The starting design, a 63-residue minibinder, lays its three helices against a helical face of its target, the ComN-like post-transcriptional regulator from Erysipelotrichaceae. Every structure and outcome here is computed rather than measured.

Target sequence: MESLDLKNKQIQLTLMLKLQQLQREQLPGLNYKNLEDVMQKLVWKRNQPKTLHEAVNDILSLSADQIVRFLSKQAIIEGYHQELSEFSDLIGGRNV

Starting design: MEESVLEGFTVDELEEVLNAYQFAIYEAESKGSASSEEGKKIIDDLKEFIRVVTRKIKRMMNQ

Predicted complex (target, then binder):
Amino acid sequence: MESLDLKNKQIQLTLMLKLQQLQREQLPGLNYKNLEDVMQKLVWKRNQPKTLHEAVNDILSLSADQIVRFLSKQAIIEGYHQELSEFSDLIGGRNV
Amino acid sequence: MEESVLEGFTVDELEEVLNAYQFAIYEAESKGSASSEEGKKIIDDLKEFIRVVTRKIKRMMNQ
């Protein structure tokens, strides 16, 4: 078994399937990069899969709620980084 | 899902994917996840994709 990461073709295939399901059923604005970020930075951060079966199960078990909660937090963090260039005087106005 | 996404895979790699997806369906059905509307839709998508991959493997092996 080759590495079980985001460069693995079998994992990429499974992510594309999951993305299509999510876009059709719950999150029409979701993109592939969003899904990669959730897998890398949330799901697999501390729980790397050991088999393809485990990786597939992790991807397919991911809920829309988990995705929305993670991406909302990520957007807040990225907004704070942008404050360094444009909105430093708007501290506190971007809390969600 | 279009078969073009399967270009560049070997038969062995596709068989591994089939095995993993069949196992995911089995586990979902065993845990009762398949009884919800969301679970049924996920399983239906997996079954459709399994048909696509199976057809691709058969063509590769019959060449």

The binder's first helix and the following loop cover target Lys9, Gln10 and Leu13. Its second helix runs from target Gln10 and Thr14 to His53, and its third meets target Leu17, Gln21, Glu25 and Leu60. All mutations are in the binder, and each design builds on the best design so far.

## Design 1

Phe9 touches target Lys9, Gln10 and Leu13, Tyr21 hydrogen-bonds to target Thr14, and Phe23 meets target His53. What follows from Phe9 to Trp, Tyr21 to Leu and Phe23 to Leu?

Result: Predicted affinity decreases sharply, and the binder cannot be placed reliably. Losing Tyr21's hydrogen bond may contribute.

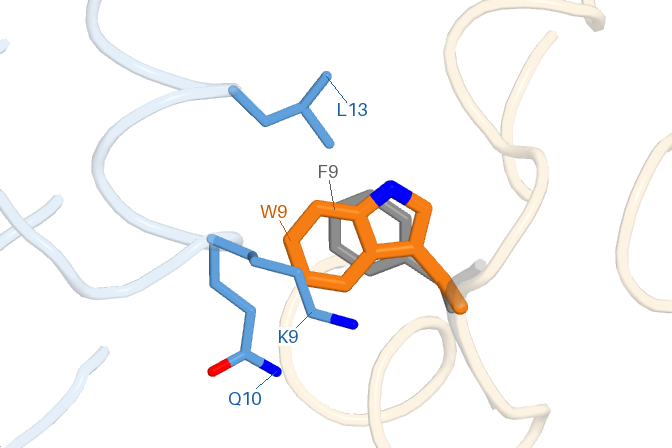
Phe9 (gray) to Trp (orange), overlaid on the earlier pose beside target Lys9, Gln10 and Leu13 (blue). In every panel, a dashed line is a polar contact in that particular model; only those that persist from model to model count as bonds in the text.

## Design 2

Phe49 rests on target Leu13 and Leu17. What if Phe49 to Leu joins Tyr21 to Met and Phe23 to Gln, beside target Thr14 and His53 respectively?

Result: The design scores far below the start. The binder shifts and Met21 only grazes the target, suggesting a lost anchor.

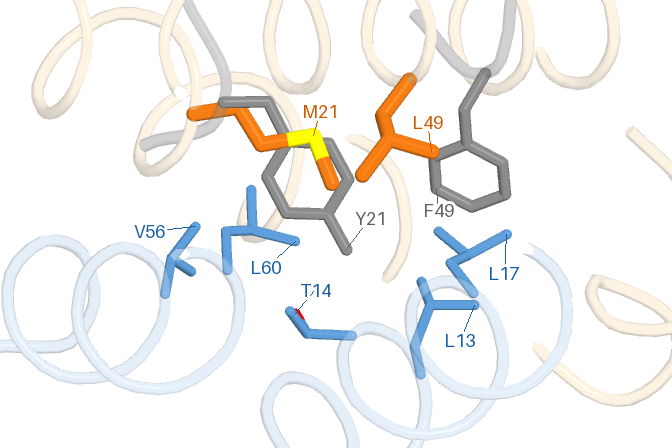
Tyr21 to Met and Phe49 to Leu, with target Thr14, Leu17 and Leu60.

## Design 3

How does Phe49 to Trp, enlarging the ring against target Leu13 and Leu17, fare?

Result: Predicted affinity is about unchanged. Trp49 reaches target Thr14, Leu17, Lys18 and Leu60, but losses at target Gln10 may offset this.

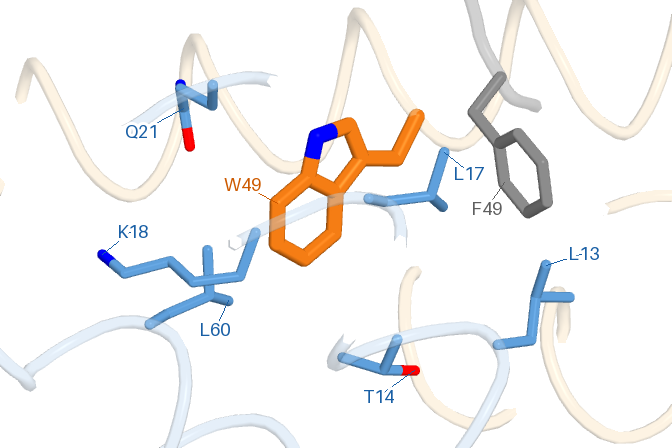
Phe49 to Trp among target Thr14, Leu17, Lys18 and Leu60.

## Design 4

What about Phe49 to Ala, removing the ring from those same target leucines?

Result: It scores about level with the start. Ala49 hardly reaches target Leu17, so the ring seems dispensable in this setting.

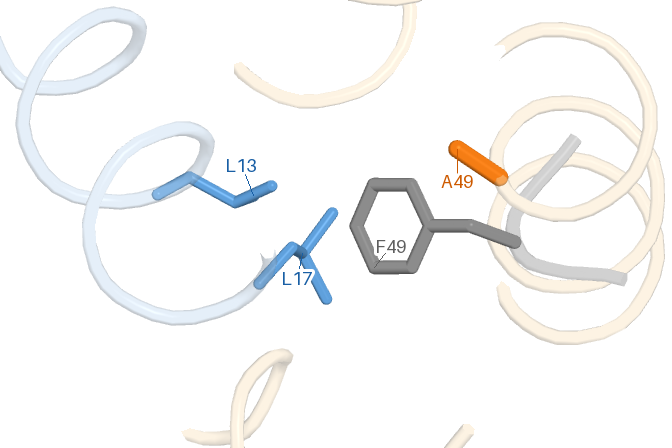
Phe49 to Ala beside target Leu13 and Leu17.

## Design 5

Ala20 sits against target Leu52 and Val56, while Phe9 and Phe49 share target Leu13. What do Phe9 to Asp, Ala20 to Tyr and Phe49 to Tyr do?

Result: They are predicted to impair binding severely. Both tyrosines make contacts, but the binder shifts and loses packing on target Leu13, plausibly because charged Asp9 cannot cover a hydrophobic surface.

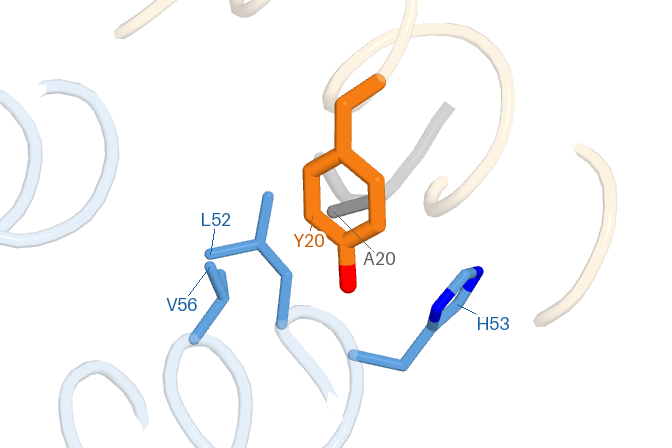
Ala20 to Tyr beside target Leu52, His53 and Val56.

## Design 6

Met1, Phe9 and Leu46 touch target Leu17, Leu13 and Leu60 respectively. How do Met1 to His, Phe9 to Trp and Leu46 to Ile fare?

Result: Predicted affinity decreases. Trp9 and Ile46 keep their partners, but His1 finds no stable contact. Less coverage of target Leu13 and Leu17 may explain the drop.

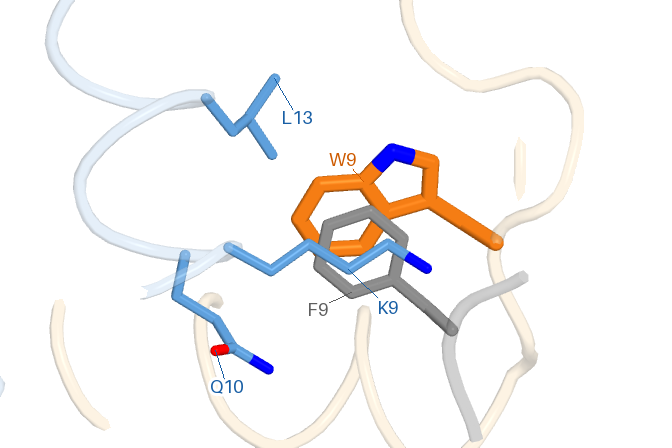
Phe9 to Trp with target Lys9, Gln10 and Leu13.

## Design 7

What does Phe9 to Met do in the loop against target Lys9, Gln10 and Leu13?

Result: Predicted affinity increases, and Met9 is carried forward. It touches the same three residues, so its flexible hydrophobic chain may simply fit better than a rigid ring.

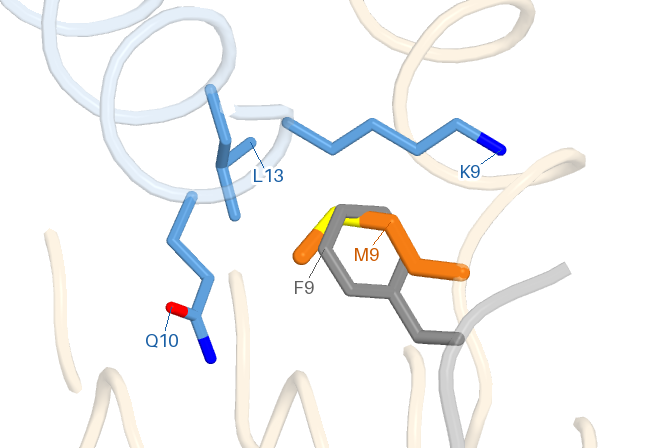
Phe9 to Met with target Lys9, Gln10 and Leu13.

## Design 8

Gly8 makes a backbone hydrogen bond with target Lys9, Leu14 grazes target Leu13, and Tyr21 bonds to target Thr14. What follows from Gly8 to Lys, Leu14 to Lys and Tyr21 to Arg?

Result: The design scores far below the best design so far, with no dependable pose. Arg21 probably brings charge into largely hydrophobic surroundings.

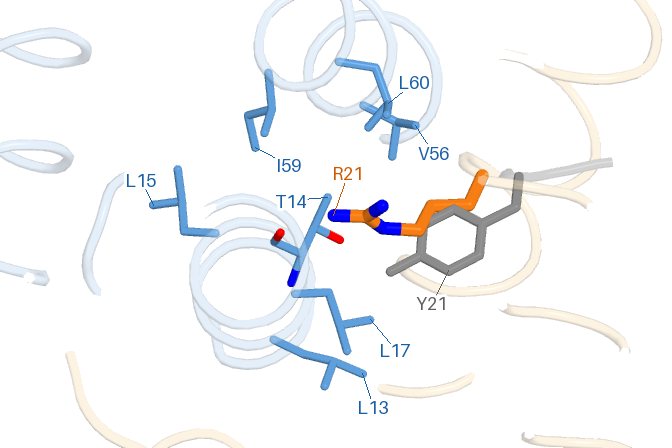
Tyr21 to Arg, overlaid on the earlier pose near target Thr14, Leu17 and Val56.

## Design 9

Ala24 scarcely reaches target Val56 and Asn57. Does Ala24 to Tyr matter?

Result: Predicted affinity holds roughly steady. Tyr24 meets target Asn57 and bonds to the target's Leu60 backbone, but hydrogen bonds lost at target His53 and Gln21 may cancel the gain.

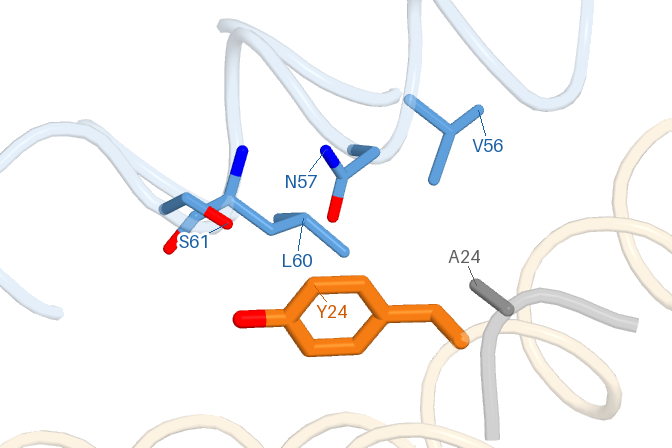
Ala24 to Tyr near target Val56, Asn57 and Leu60.

## Design 10

Phe49 now lies against target Leu17, Lys18 and Leu60. What does Phe49 to Leu do?

Result: It is predicted to impair binding. Leu49 loses target Lys18, though the earlier tolerance of alanine makes lost packing an incomplete explanation.

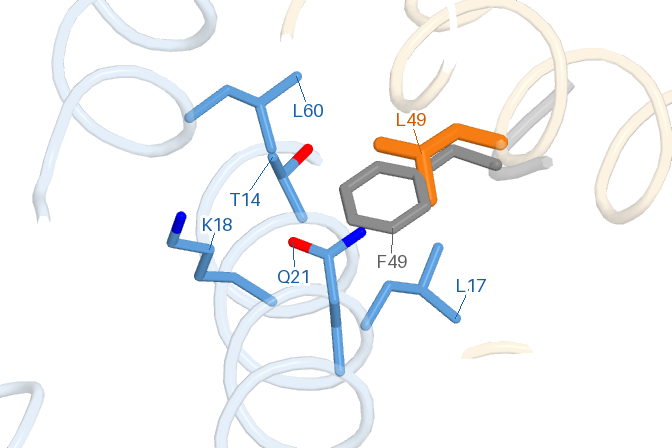
Phe49 to Leu beside target Leu17, Lys18 and Leu60.

## Design 11

Glu27 hydrogen-bonds to target His53 and Asn57. What happens when Glu27 to Arg reverses its charge?

Result: Predicted affinity decreases. Arg27 makes no lasting contact, suggesting that this site prefers a hydrogen-bond acceptor.

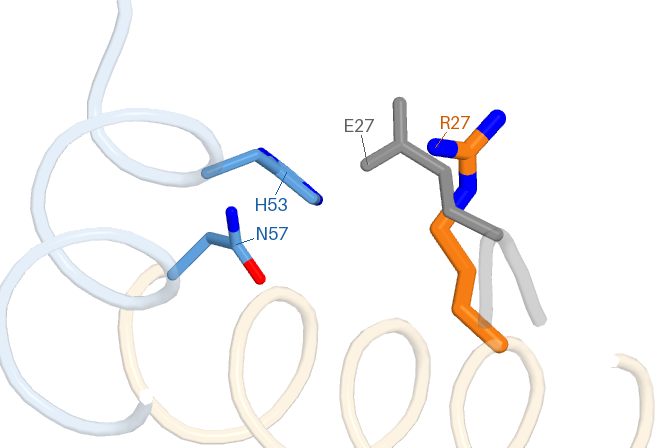
Glu27 to Arg near target His53 and Asn57.

## Design 12

Lys41 forms a salt bridge with target Glu25. How does Lys41 to Glu fare?

Result: It scores below the best design so far. Glu41 pairs with target Arg24, but repulsion from nearby target Glu25 likely outweighs that.

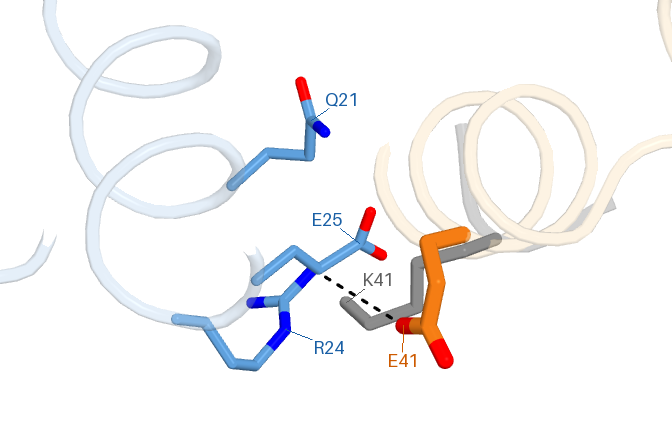
Lys41 to Glu near target Arg24 and Glu25, with the old binder overlaid on the new pose.

## Design 13

Glu16 and, through a backbone bond, Glu13 engage target Gln10, while Leu14 brushes target Leu13. What about Glu13 to Asp, Leu14 to Gln and Glu16 to Leu?

Result: Predicted affinity decreases steeply, leaving the pose uncertain. Leucine cannot replace Glu16's hydrogen bond, and polar Gln14 might disturb the binder's fold.

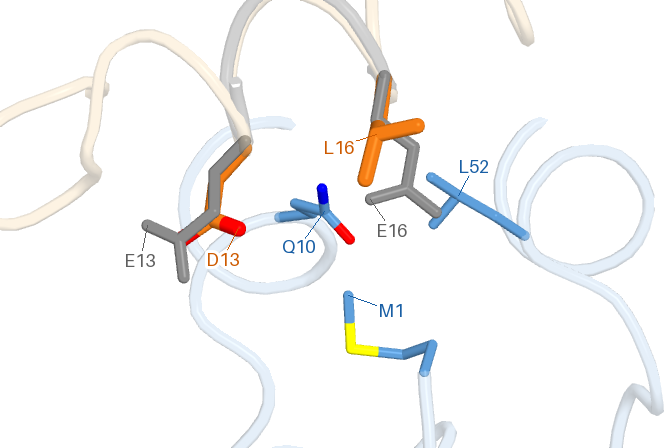
Glu16 to Leu and Glu13 to Asp, overlaid on the earlier pose near target Gln10 and Leu52.

## Design 14

Val5 touches target Gln12 and Leu13, Ala24 grazes target Val56, and Asp45 bonds to target Gln21. What do Val5 to Ala, Ala24 to Met and Asp45 to Tyr do?

Result: They are predicted to impair binding greatly. Met24 and Tyr45 add contacts, but their bulk may be what costs binder Tyr21 its packing on target Thr14 and binder Lys41 its salt bridge.

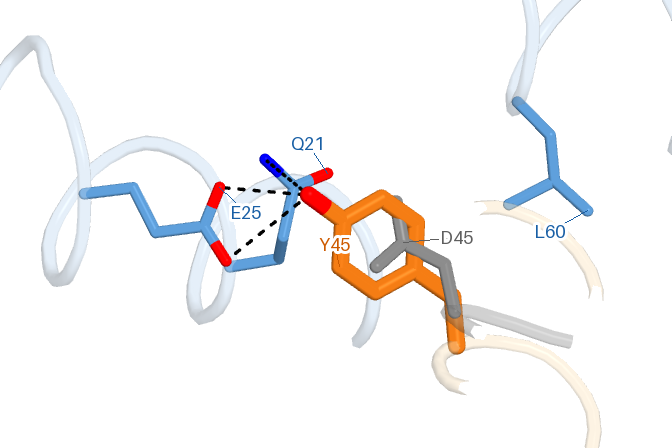
Asp45 to Tyr beside target Gln21 and Glu25.

## Design 15

Tyr21 bonds to target Thr14 and leans on it and target Val56. How does Tyr21 to His, another polar ring, compare?

Result: Predicted affinity decreases sharply. His21 keeps both packing partners but loses the hydrogen bond, suggesting that tyrosine's longer reach and hydroxyl matter.

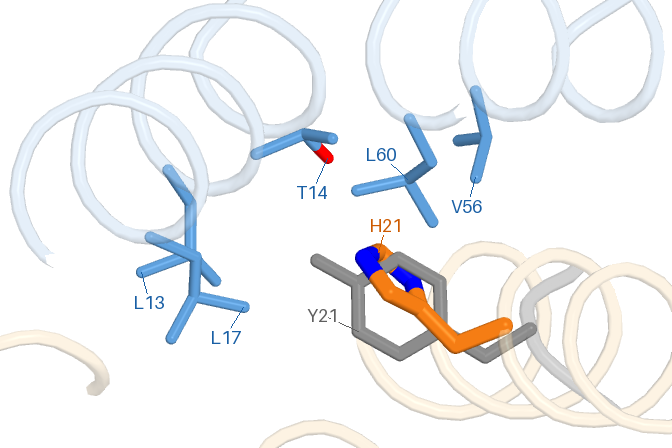
Tyr21 to His beside target Thr14 and Val56.

## Design 16

Glu16, Tyr21 and Asp45 hydrogen-bond to target Gln10, Thr14 and Gln21 respectively. What follows from Glu16 to Trp, Tyr21 to Glu and Asp45 to His?

Result: The design scores far below the best design so far, and no reliable placement emerges. Losing Tyr21 could be enough to explain this.

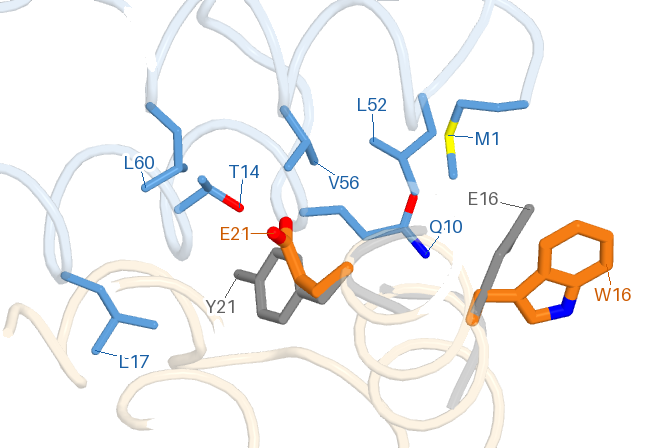
Glu16 to Trp and Tyr21 to Glu, overlaid on the earlier pose near target Gln10 and Thr14.

## Design 17

Met1 brushes target Met16, Glu16 bonds to target Gln10, and Glu27 to target His53 and Asn57. What about Met1 to Ala, Glu16 to Tyr and Glu27 to Ile?

Result: Predicted affinity decreases greatly. The binder docks differently, with Tyr16 on target His53 and Asn57, so the glutamates may help align the second helix.

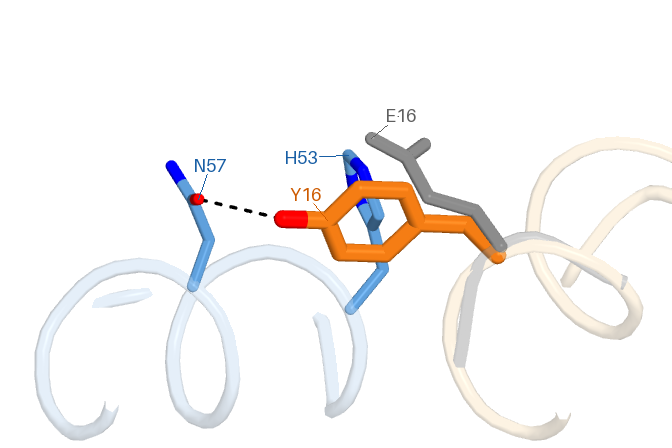
Glu16 to Tyr near target His53 and Asn57, with the old binder overlaid on the new pose.

## Design 18

Glu2 bonds to target Gln20, Val5 touches target Gln12 and Leu13, and Ile42 meets target Leu60 and Ser61. How do Glu2 to Val, Val5 to Ala and Ile42 to Lys fare?

Result: They are predicted to improve binding, and all three are kept. Val2 covers target Met16 and Leu17, Ala5 retains target Leu13, and Lys42 retains target Leu60. The new hydrophobic packing may help, though no mutation is tested alone.

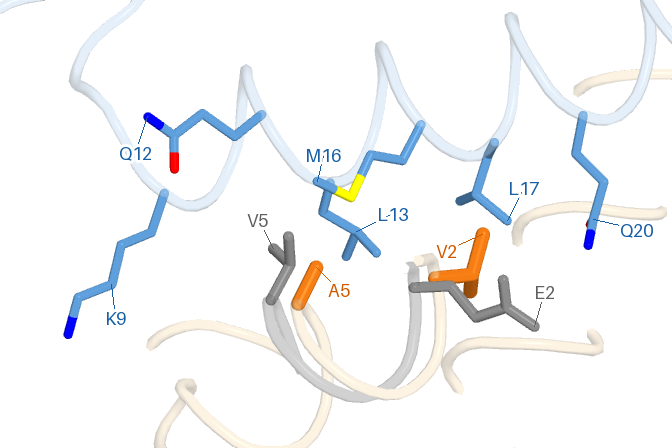
Glu2 to Val and Val5 to Ala near target Leu13, Met16, Leu17 and Gln20.

## Design 19

Phe23 rests on target His53, Ala24 grazes target Val56 and Asn57, and Met60 has no stable target partner. What do Phe23 to Leu, Ala24 to Val and Met60 to Lys do?

Result: Predicted affinity increases, and all three are kept. Leu23 stays on target His53, Val24 nestles against target His53, Val56 and Asn57, and Lys60 remains unengaged. Modest extra bulk at position 24 may help, but the gain belongs to the set.

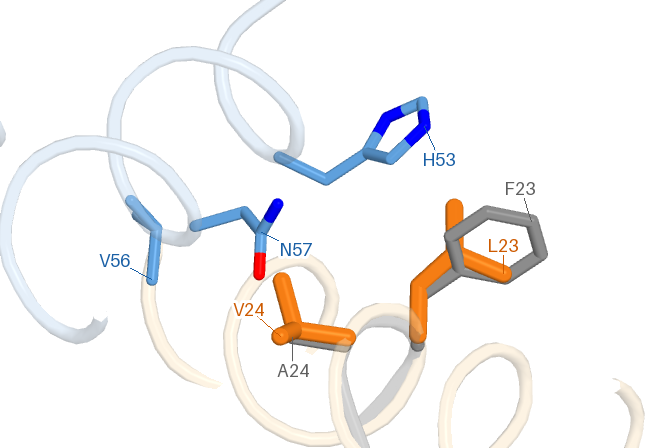
Ala24 to Val and Phe23 to Leu beside target His53, Val56 and Asn57.

## What the predictions favor

Design 19 is the best overall, scoring far above the start with a confidently predicted interface.

Final design: MVESALEGMTVDELEEVLNAYQLVIYEAESKGSASSEEGKKKIDDLKEFIRVVTRKIKRKMNQ

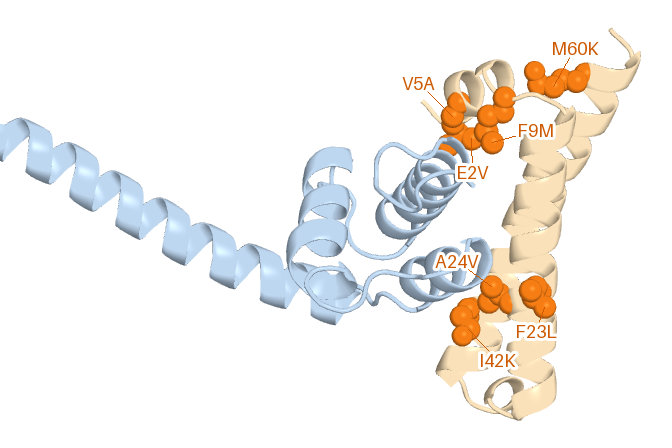
The final complex, with the target pale blue, the binder pale orange and side chains changed from the start as orange spheres.

The predictions favor binder Tyr21 most clearly, bonded to target Thr14 and resting on target Val56. They also favor flexible, hydrophobic Met9 over target Leu13. Compact hydrophobic side chains, Val2 by target Met16 and Leu17 and Val24 by target Val56, are supported only as parts of combinations. Position 49 tolerates some changes, though not every one.

Polar contacts complete the interface: acceptor Glu27 for target His53, positive Lys41 for target Glu25 and, less certainly, Glu16 and Asp45 for target Gln10 and Gln21. The predictions argue against replacing binder Tyr21, reversing the charge at binder positions 27 or 41, and adding bulk that gains contacts at the expense of existing hydrogen bonds or salt bridges.